Researcher: What are the two proteins here? The target is an RNA-binding protein from Eubacteriales, possibly one domain of it.
Target sequence: MKQARCPQQQRKIQAGAAVKATQGHDRGRLYLVIERDADQVQLCDGAYRPVTKPKAKNIKHLVHVSDLIEASQLIADLNALSCEREKDIYIRRLLKQVAENEK
The binder is a nanobody, and this is the starting design.
Starting nanobody sequence: QVQLVESGGGLVQAGGSLRLSCAASGSDISKSPIGWYRQAPGKQRELVAVILGGGLLLYADSVEGRSTISSDNAKNTVYLQLSSLKPEDTAVYYCNAVIPNPDNPYDSYDYWGQGTQVTVSS

Backbone model:
Amino acid sequence: MKQARCPQQQRKIQAGAAVKATQGHDRGRLYLVIERDADQVQLCDGAYRPVTKPKAKNIKHLVHVSDLIEASQLIADLNALSCEREKDIYIRRLLKQVAENEK
Amino acid sequence: QVQLVESGGGLVQAGGSLRLSCAASGSDISKSPIGWYRQAPGKQRELVAVILGGGLLLYADSVEGRSTISSDNAKNTVYLQLSSLKPEDTAVYYCNAVIPNPDNPYDSYDYWGQGTQVTVSS
């Protein structure tokens, strides 16, 4: 179903959340929120959008899927990894948990 | 003040095993990303293994399948078991912890141990 985003879901869209795009040619693609500033977020999936090329989107074009990790912990984990390849592997593994935690 | 002290390095024949220890003091590291890096002469420092938030473990490709990282939170200590050692594993091994700033969640502090030498002879 192509249902529009709920406003309460937009409040859940924070760093460390998994989200799906609801608009554009990347519709349906799963991302990790790396950073949020007001209604804009930076998104990575560790593959299509690696940490070196995050995708910027407005939260109104996203739907919340799951809370994977707290923002402060995400930042500490990313800072503990010295190179972008390791960060991308980490992000892919976090997003893989979405399928394993399916309800 | 946070301190990390590595131990367990030494000279080992190829095919042997070592267990490295990183004892932390000055902060509880049970929730912090903590792990091991190594640097061989003339090379850049590289990740070996790390315990990340949420319990995720990450290993470098070069040691996957022959290394195990673990922790003993009661002793505030992290371990790296290396097996099937190769001469290319020769390096100084450093413990690293990343501790979030309690006053600013977008900031963190890096702490490094002094390093412990691992030398693998053929």
């Amino acid at each position: 179903m192509k249902q529009a985003r709920c406003p309460q879901q937009q409040r859940k869209i924070q760093a460390g959340a998994a989200v799906k795009a609801t608009q554009g040619h990347d519709r349906g693609r799963l991302y990790l929120v790396i950073e949020r500033d007001a209604d804009q977020v930076q998104l990575c999936d560790g593959a299509y959008r690696p940490v070196t090329k995050p995708k910027a989107k407005n939260i109104k074009h996203l739907v919340h899927v799951s809370d994977l990790i707290e923002a402060s912990q995400l930042i500490a984990d990313l800072n503990a990894l010295s190179c972008e390849r390791e960060k991308d592997i980490y992000i892919r593994r976090l997003l893989k948990q979405v399928a394993e935690n399916e309800k | 003040q946070v301190q990390l002290v590595e131990s367990g390095g030494g000279l080992v024949q190829a095919g042997g095993s070592l267990r490295l220890s990183c004892a932390a003091s000055g902060s509880d590291i049970s929730k912090s990303p903590i792990g091991w890096y190594r640097q061989a002469p003339g090379k850049q420092r590289e990740l070996v293994a790390v315990i990340l938030g949420g319990g995720l473990l990450l290993y470098a490709d070069s040691v996957e399948g022959r290394s195990t990282i673990s922790s003993d939170n009661a002793k505030n200590t992290v371990y790296l078991q290396l097996s099937s050692l190769k001469p290319e594993d020769t390096a100084v091994y450093y413990c690293n912890a990343v501790i979030p700033n309690p006053d600013n969640p977008y900031d963190s502090y890096d702490y490094w141990g002094q390093g412990t030498q691992v030398t693998v002879s053929s």

Modeller: Numbering is sequential along each chain, not an antibody scheme. Structures and binding outcomes alike are computed here, not measured, so whether any design really binds is unknown.

Researcher: Where does the nanobody sit on the target?

Modeller: In the model it lies mostly on helices, around the target's Ala71 to Ala80 and Arg85 to Gln97, with the loop residues Ile69, Leu81 and Ser82 close by. Much of that surface is nonpolar, with charges at Asp77, Arg85, Glu86 and Arg93. CDR2 supplies Leu52, Leu56 and Leu58, and CDR3 supplies Val98, Pro100, Pro105, Tyr106 and Ser108. CDR1 adds Pro33, and framework Asp61 forms a salt bridge with the target's Arg85. This design is the first incumbent, and each mutant is compared with the incumbent of its moment.

Researcher: Take Pro100Glu and Ser108Glu together, both in CDR3. How does that double mutant rank?

Modeller: Far worse, so the incumbent stays. Pro100 rests against the target's Ala76, and Ser108 hydrogen-bonds to Asn79. The mutant's pose is too uncertain to show what replaces those contacts. One inference is that a negative charge suits nonpolar Ala76 poorly, but the two substitutions can't be separated.

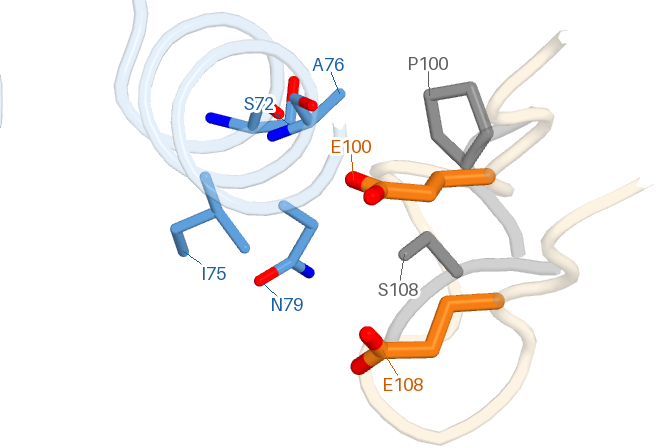
Pro100Glu and Ser108Glu laid onto the earlier pose, old side chains gray, new ones orange, and the target's Ser72, Ile75, Ala76 and Asn79 blue. Dashes in these pictures mark polar contacts in a single prediction; the text goes by what most predictions agree on, which may be fewer bonds.

Researcher: Next is Leu58Gly, in CDR2. What does removing that side chain do?

Modeller: The calculation strongly disfavors it, and the incumbent is kept. Leu58 covers the target's Leu81. Glycine has no side chain to do so, which probably explains the drop, though the model gives no dependable pose for the mutant.

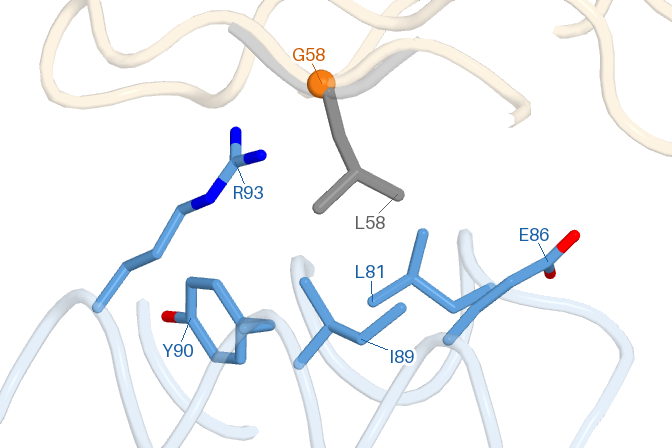
Leu58Gly laid onto the earlier pose, beside the target's Leu81, Glu86, Ile89, Tyr90 and Arg93.

Researcher: And Leu52Asn, also in CDR2?

Modeller: This one ranks far worse, and nothing is carried forward. Leu52 touches the target's Asp77, Leu81 and Tyr90. Asparagine is polar, so it is likely a poor partner for Leu81 in particular. Its own contacts can't be read with confidence.

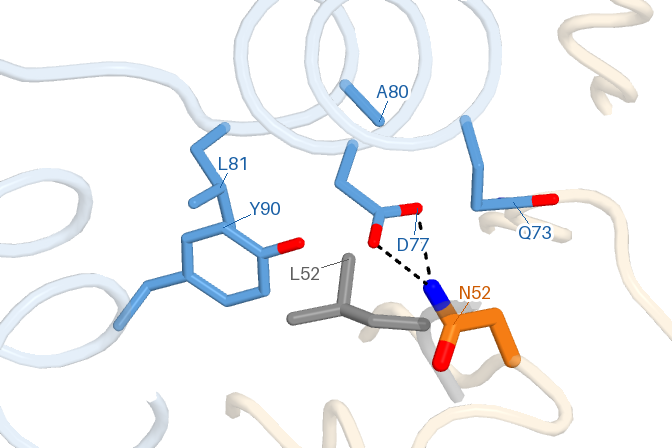
Leu52Asn near the target's Gln73, Asp77, Ala80, Leu81 and Tyr90.

Researcher: What about Leu57Ile in CDR2 with Val98Ile in CDR3?

Modeller: The pair ranks worse than the incumbent, which remains in place. Leu57 gives a backbone hydrogen bond to the target's Arg93, while Val98 sits against Ala76, Asn79 and Ala80. Both new residues are still nonpolar, and with no trustworthy pose the contacts don't explain the loss or assign it to either substitution.

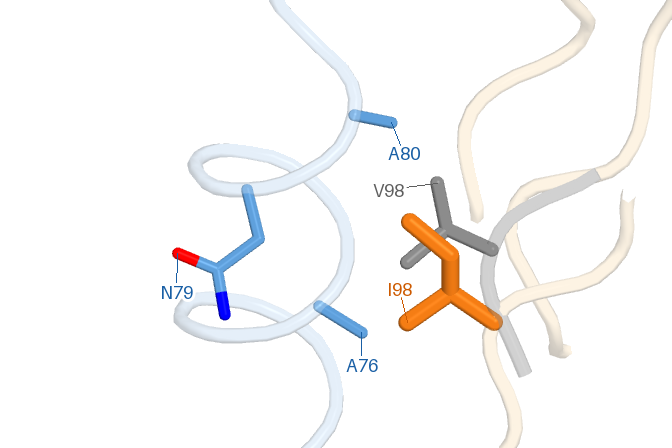
Val98Ile beside the target's Ala76, Asn79 and Ala80.

Researcher: Now Val50Leu in CDR2, combined with Pro105Ala in CDR3.

Modeller: That combination is disfavored by the calculation, and the incumbent holds. Val50 only grazes the target's Leu81, whereas Pro105 lies against Ser72. Alanine is smaller than proline and may cover Ser72 less well, but the pose is unclear and Val50Leu could also contribute.

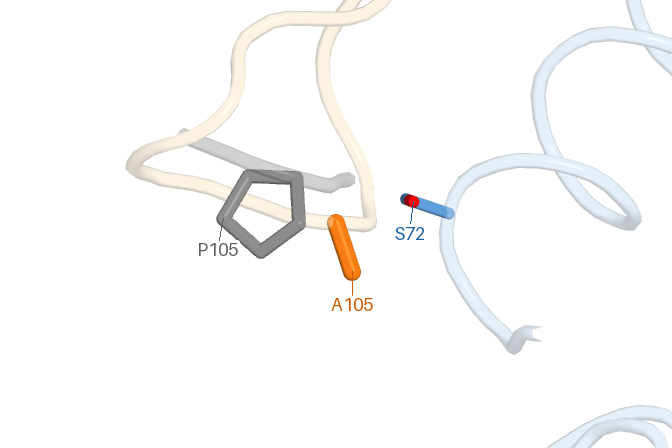
Pro105Ala next to the target's Ser72.

Researcher: How do Val98Ala and Asp110Gln do, both in CDR3?

Modeller: They rank about level with the incumbent, so it isn't replaced. Ala98 keeps contact with the target's Ala80 but loses Ala76 and Asn79, as expected of a smaller side chain. Gln110 makes slight contact with Asn79 and Ala80, where Asp110 has no steady partner. Contacts from Leu52 to Leu81, Leu57 to Arg93 and Pro100 to Ala76 also disappear, so the contacts alone don't explain the even result.

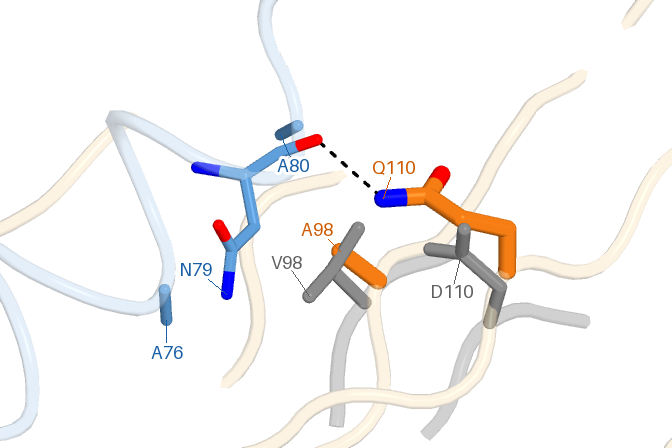
Val98Ala and Asp110Gln near the target's Ala76, Asn79 and Ala80.

Researcher: Leu57Thr changes the CDR2 residue whose backbone bonds to the target's Arg93. What follows?

Modeller: It ranks worse, and the incumbent stays. Threonine has the same backbone groups, so that hydrogen bond isn't ruled out by its chemistry. No reliable pose shows whether it survives, and the cause stays open.

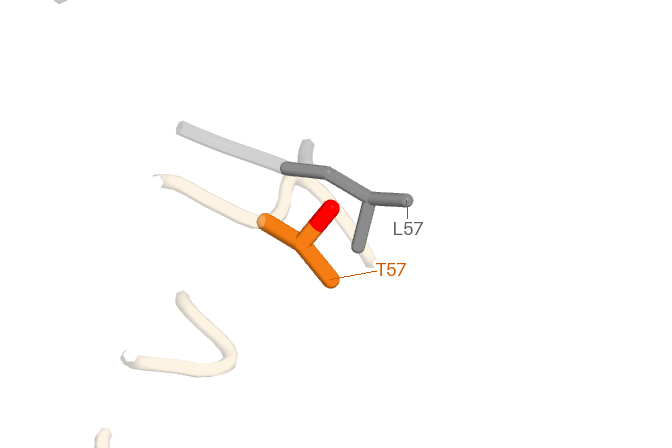
Leu57Thr, with no target residue close enough to be drawn.

Researcher: Consider Pro33Val in CDR1 with Leu58Met in CDR2.

Modeller: The pair is favored by the calculation and becomes the new incumbent. Val33 keeps Pro33's contacts with the target's Ala76, Asp77 and Ala80. Met58 reaches Leu81 as Leu58 did, and adds Glu86, Ile89 and Tyr90. Leu47 also gains a backbone hydrogen bond to Ser82, and Pro100 gains contact with Gln73. Methionine's long nonpolar side chain plausibly helps, but the two substitutions aren't tested apart.

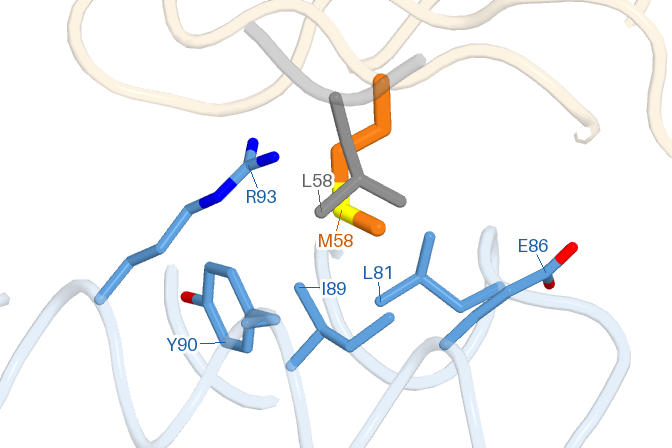
Leu58Met among the target's Leu81, Glu86, Ile89, Tyr90 and Arg93.

Researcher: On that background, what do Val98Leu and Tyr106Ala do in CDR3?

Modeller: Together they rank far worse, so the incumbent is unchanged. Val98 now touches the target's Ala76 and Ala80. Tyr106 lies against Ala15, Glu35 and Ile75, and its side chain hydrogen-bonds to the backbone of Arg36. Alanine is too small and nonpolar to replace all that, a likely part of the loss, though Val98Leu may share it. The new pose is not dependable.

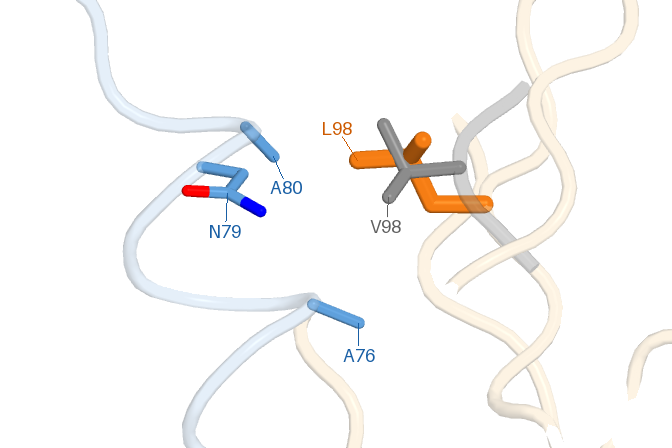
Val98Leu beside the target's Ala76, Asn79 and Ala80.

Researcher: Gly53Trp in CDR2 comes with Pro102Lys in CDR3. The first puts a very large side chain where there is none.

Modeller: The double mutant ranks far worse and is dropped. Gly53 gives a backbone hydrogen bond to the target's Asp77, and Pro102 has only marginal contact with Ser72. Tryptophan's bulk may not fit so close to the target, but no clear pose confirms this, and the pair leaves the blame undivided.

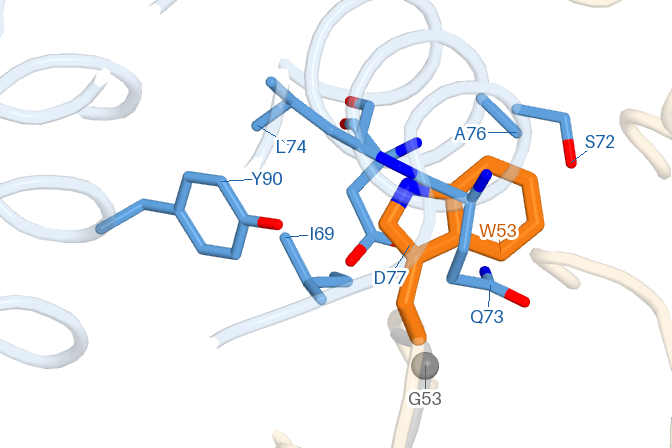
Gly53Trp laid onto the earlier pose, with the target's Ile69, Ser72, Gln73, Leu74, Ala76, Asp77 and Tyr90.

Researcher: And Gly54Leu in CDR2 with Pro105Ile in CDR3?

Modeller: This mutant ranks better and takes over as the incumbent. Gly54 has no steady partner, while Leu54 meets the target's Ile69, a nonpolar match that may contribute. Ile105 touches Ala71 and Ser72, just as Pro105 does. How the gain divides between them is unknown.

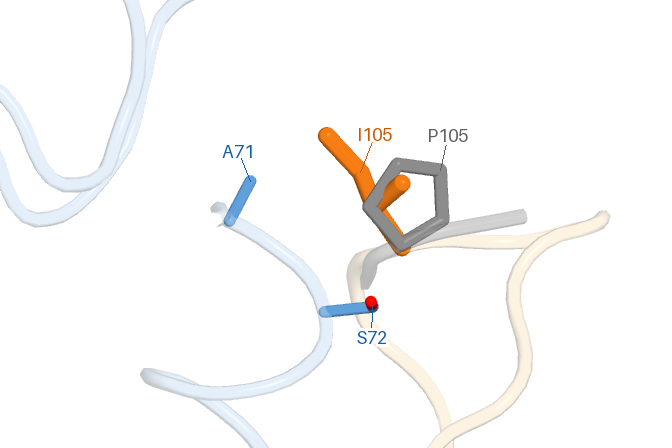
Pro105Ile next to the target's Ala71 and Ser72.

Researcher: What if that isoleucine becomes serine, Ile105Ser, with nothing else changed?

Modeller: The ranking falls far below the incumbent, which stays. Ile105 covers the target's Ala71 and Ser72. Serine is smaller and polar, so it probably loses nonpolar cover over Ala71, although its pose is uncertain. Here the effect belongs to position 105 alone.

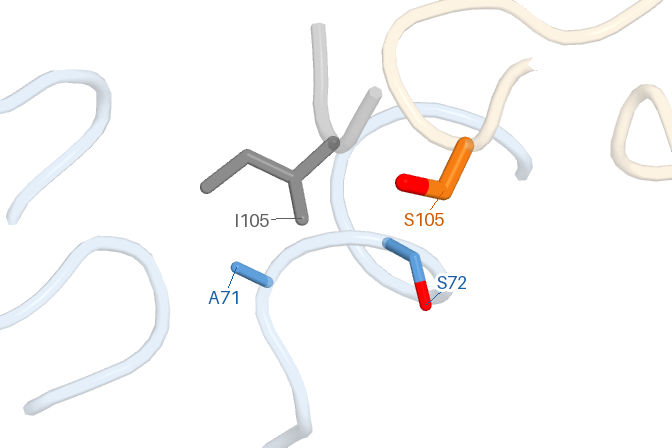
Ile105Ser laid onto the earlier pose, near the target's Ala71 and Ser72.

Researcher: Leu54Ser in CDR2 is paired with Ser108Ile in CDR3. Is polar for nonpolar, and the reverse, a fair trade?

Modeller: Not by this calculation, which ranks the pair far worse and leaves the incumbent standing. Ser54 hydrogen-bonds to the target's Asp77 through both backbone and side chain, but gives up Ile69. Ile108 touches Ala76 and Asn79, without Ser108's hydrogen bond to Asn79. Tyr106 also loses its bond to the Arg36 backbone. The new hydrogen bonds apparently don't compensate, and neither substitution can be singled out.

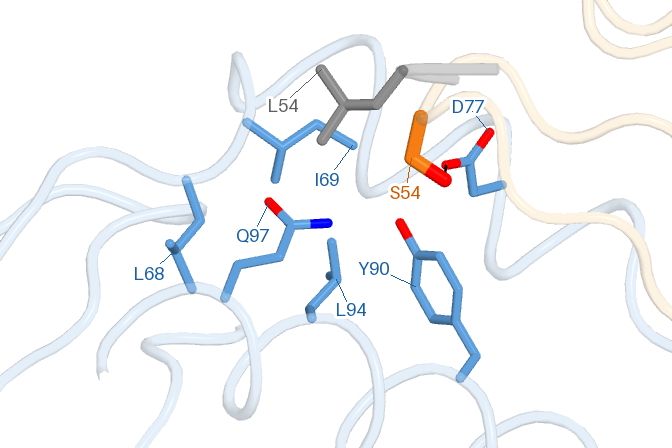
Leu54Ser near the target's Leu68, Ile69, Asp77, Tyr90, Leu94 and Gln97.

Researcher: Asp107Glu keeps the charge in CDR3 but lengthens the side chain. Does it matter?

Modeller: Hardly: it ranks about the same, and the incumbent is retained. Both acids have only a glancing contact with the target's Ile75. Elsewhere, Leu56 gains Leu94 while Leu47 loses its backbone hydrogen bond to Ser82. The unchanged charge and slight contact fit a neutral result.

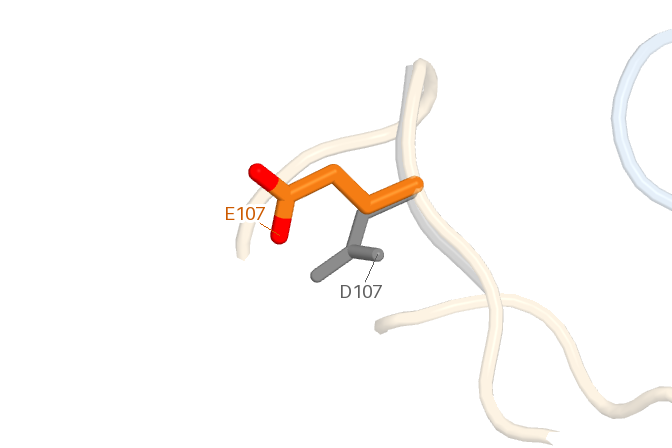
Asp107Glu, with no target residue close enough to be drawn.

Researcher: Val33Ile adds a single carbon in CDR1. What happens?

Modeller: It ranks far worse, and Val33 is kept. Both residues touch the target's Ala76, Asp77 and Ala80, so the contact list doesn't explain so large a drop. The extra bulk may fit badly, but that is only a guess.

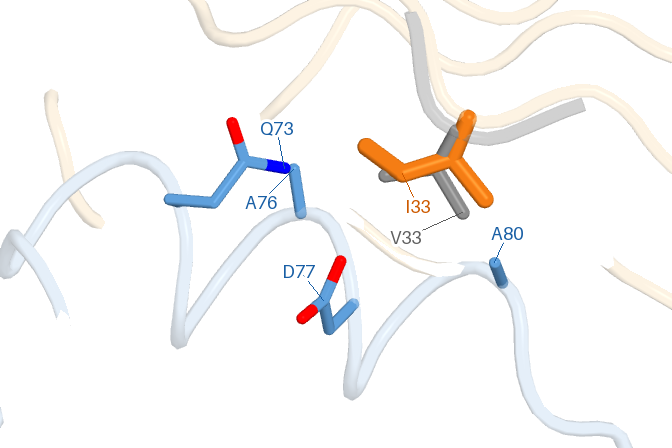
Val33Ile beside the target's Gln73, Ala76, Asp77 and Ala80.

Researcher: Met58Arg in CDR2 places a positive charge near the target's Glu86.

Modeller: The calculation disfavors it strongly, and Met58 remains. Arg58 does form a salt bridge with Glu86, but Met58's contacts with Leu81, Ile89 and Tyr90 go, as does Leu47's backbone hydrogen bond to Ser82. One salt bridge probably doesn't repay the lost nonpolar contact.

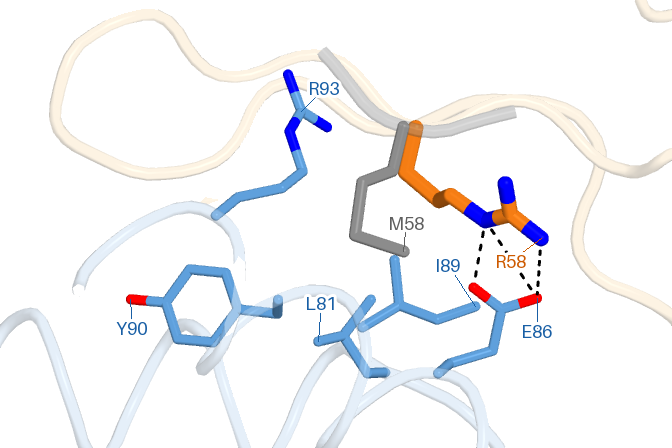
Met58Arg among the target's Leu81, Glu86, Ile89, Tyr90 and Arg93.

Researcher: Tyr106Lys swaps an aromatic ring for a positive charge in CDR3. Where does it rank?

Modeller: Better than the incumbent, whose place it takes. Tyr106 touches the target's Ala15, Glu35 and Ile75 and bonds to the Arg36 backbone. Lys106 exchanges these for a salt bridge with Glu35, and the opposite charges offer a likely reason. Leu56 also gains contact with Leu94.

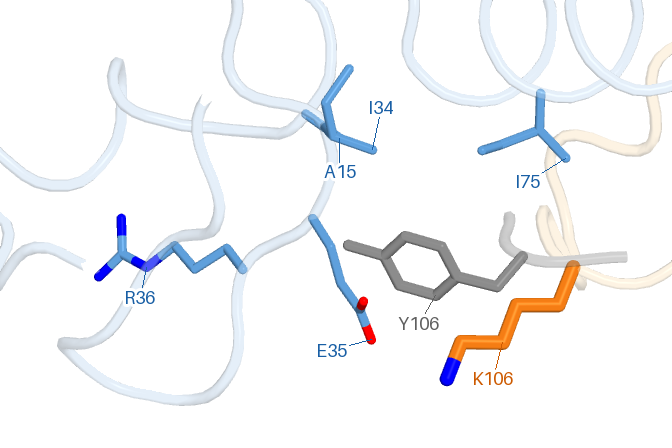
Tyr106Lys near the target's Ala15, Ile34, Glu35, Arg36 and Ile75.

Researcher: Then Leu56Val, a slightly shorter nonpolar residue in CDR2.

Modeller: It ranks worse, so Leu56 stays. Leu56 sits firmly against the target's Tyr90 and Leu94, while Val56 has only weak contact with them, Arg93 and Gln97. The smaller side chain probably fills the space less well.

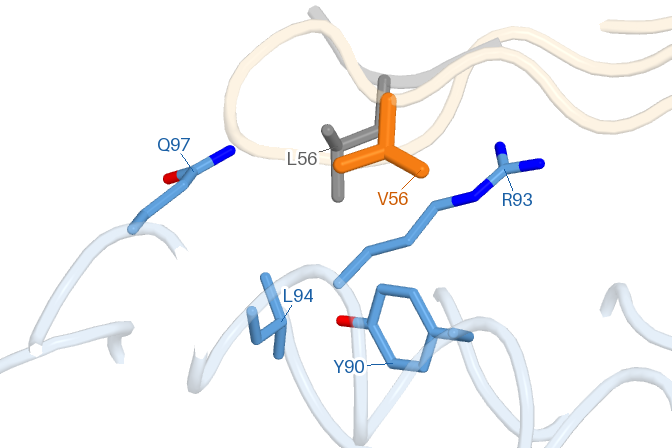
Leu56Val beside the target's Tyr90, Arg93, Leu94 and Gln97.

Researcher: And Tyr109Phe, which removes a hydroxyl in CDR3?

Modeller: No real change: it ranks level with the incumbent and isn't adopted. Neither residue has a steady target contact, which fits the flat result.

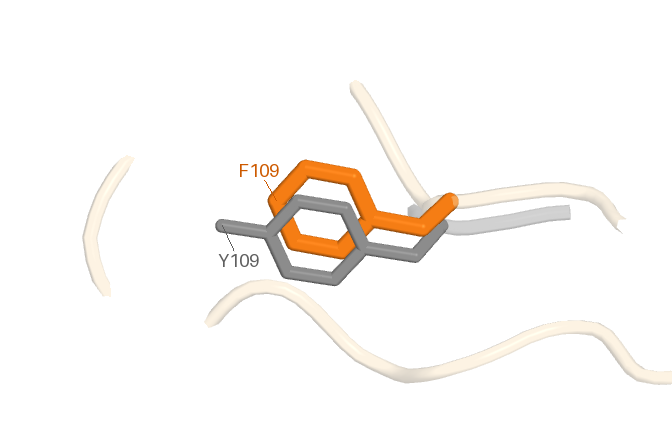
Tyr109Phe, with no target residue close enough to be drawn.

Researcher: Which design stands at the end?

Modeller: The Tyr106Lys mutant, which also carries Pro33Val, Leu58Met, Gly54Leu and Pro105Ile. It ranks far better than the starting design, and its interface is modelled with confidence.
Final nanobody sequence: QVQLVESGGGLVQAGGSLRLSCAASGSDISKSVIGWYRQAPGKQRELVAVILGLGLLMYADSVEGRSTISSDNAKNTVYLQLSSLKPEDTAVYYCNAVIPNPDNIKDSYDYWGQGTQVTVSS

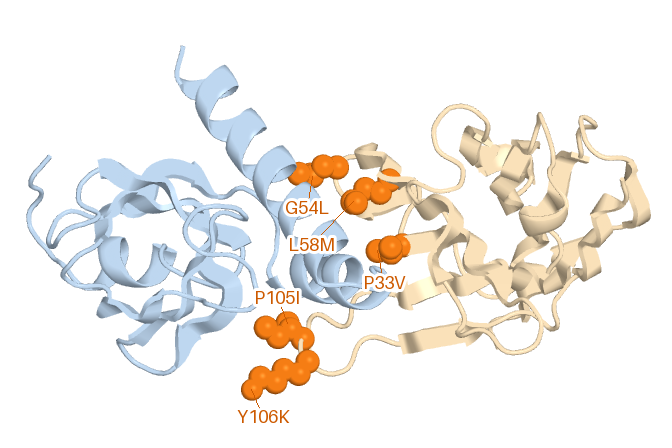
The whole final complex, target pale blue and nanobody pale orange, with side chains that differ from the start as orange spheres.

Researcher: So what does this target want from a binder?

Modeller: The predictions favor a nonpolar CDR2 surface. Leucine suits positions 52 and 56, facing the target's Leu81, Tyr90 and Leu94, and methionine at 58 spans Leu81 to Tyr90. Glycine or arginine at 58, asparagine at 52 and valine at 56 all rank lower on their own. Leu54 looks useful against Ile69, but it is only tested alongside other substitutions.

In CDR3, isoleucine at 105 is clearly preferred to serine, and lysine at 106 pairs with Glu35. In CDR1, valine at 33 is much preferred to isoleucine. Leu57 is better kept than changed to threonine, for reasons the contacts leave open. The Asp61 salt bridge with Arg85 persists, though it is never tested.

What to avoid is trading nonpolar cover for a lone polar or charged contact, as Met58Arg shows. Charge is predicted to help where an opposite charge waits and little else is lost, as at 106. Acids at 100 and 108, or tryptophan at 53, also look unwise, but those warnings come from paired substitutions and stay tentative.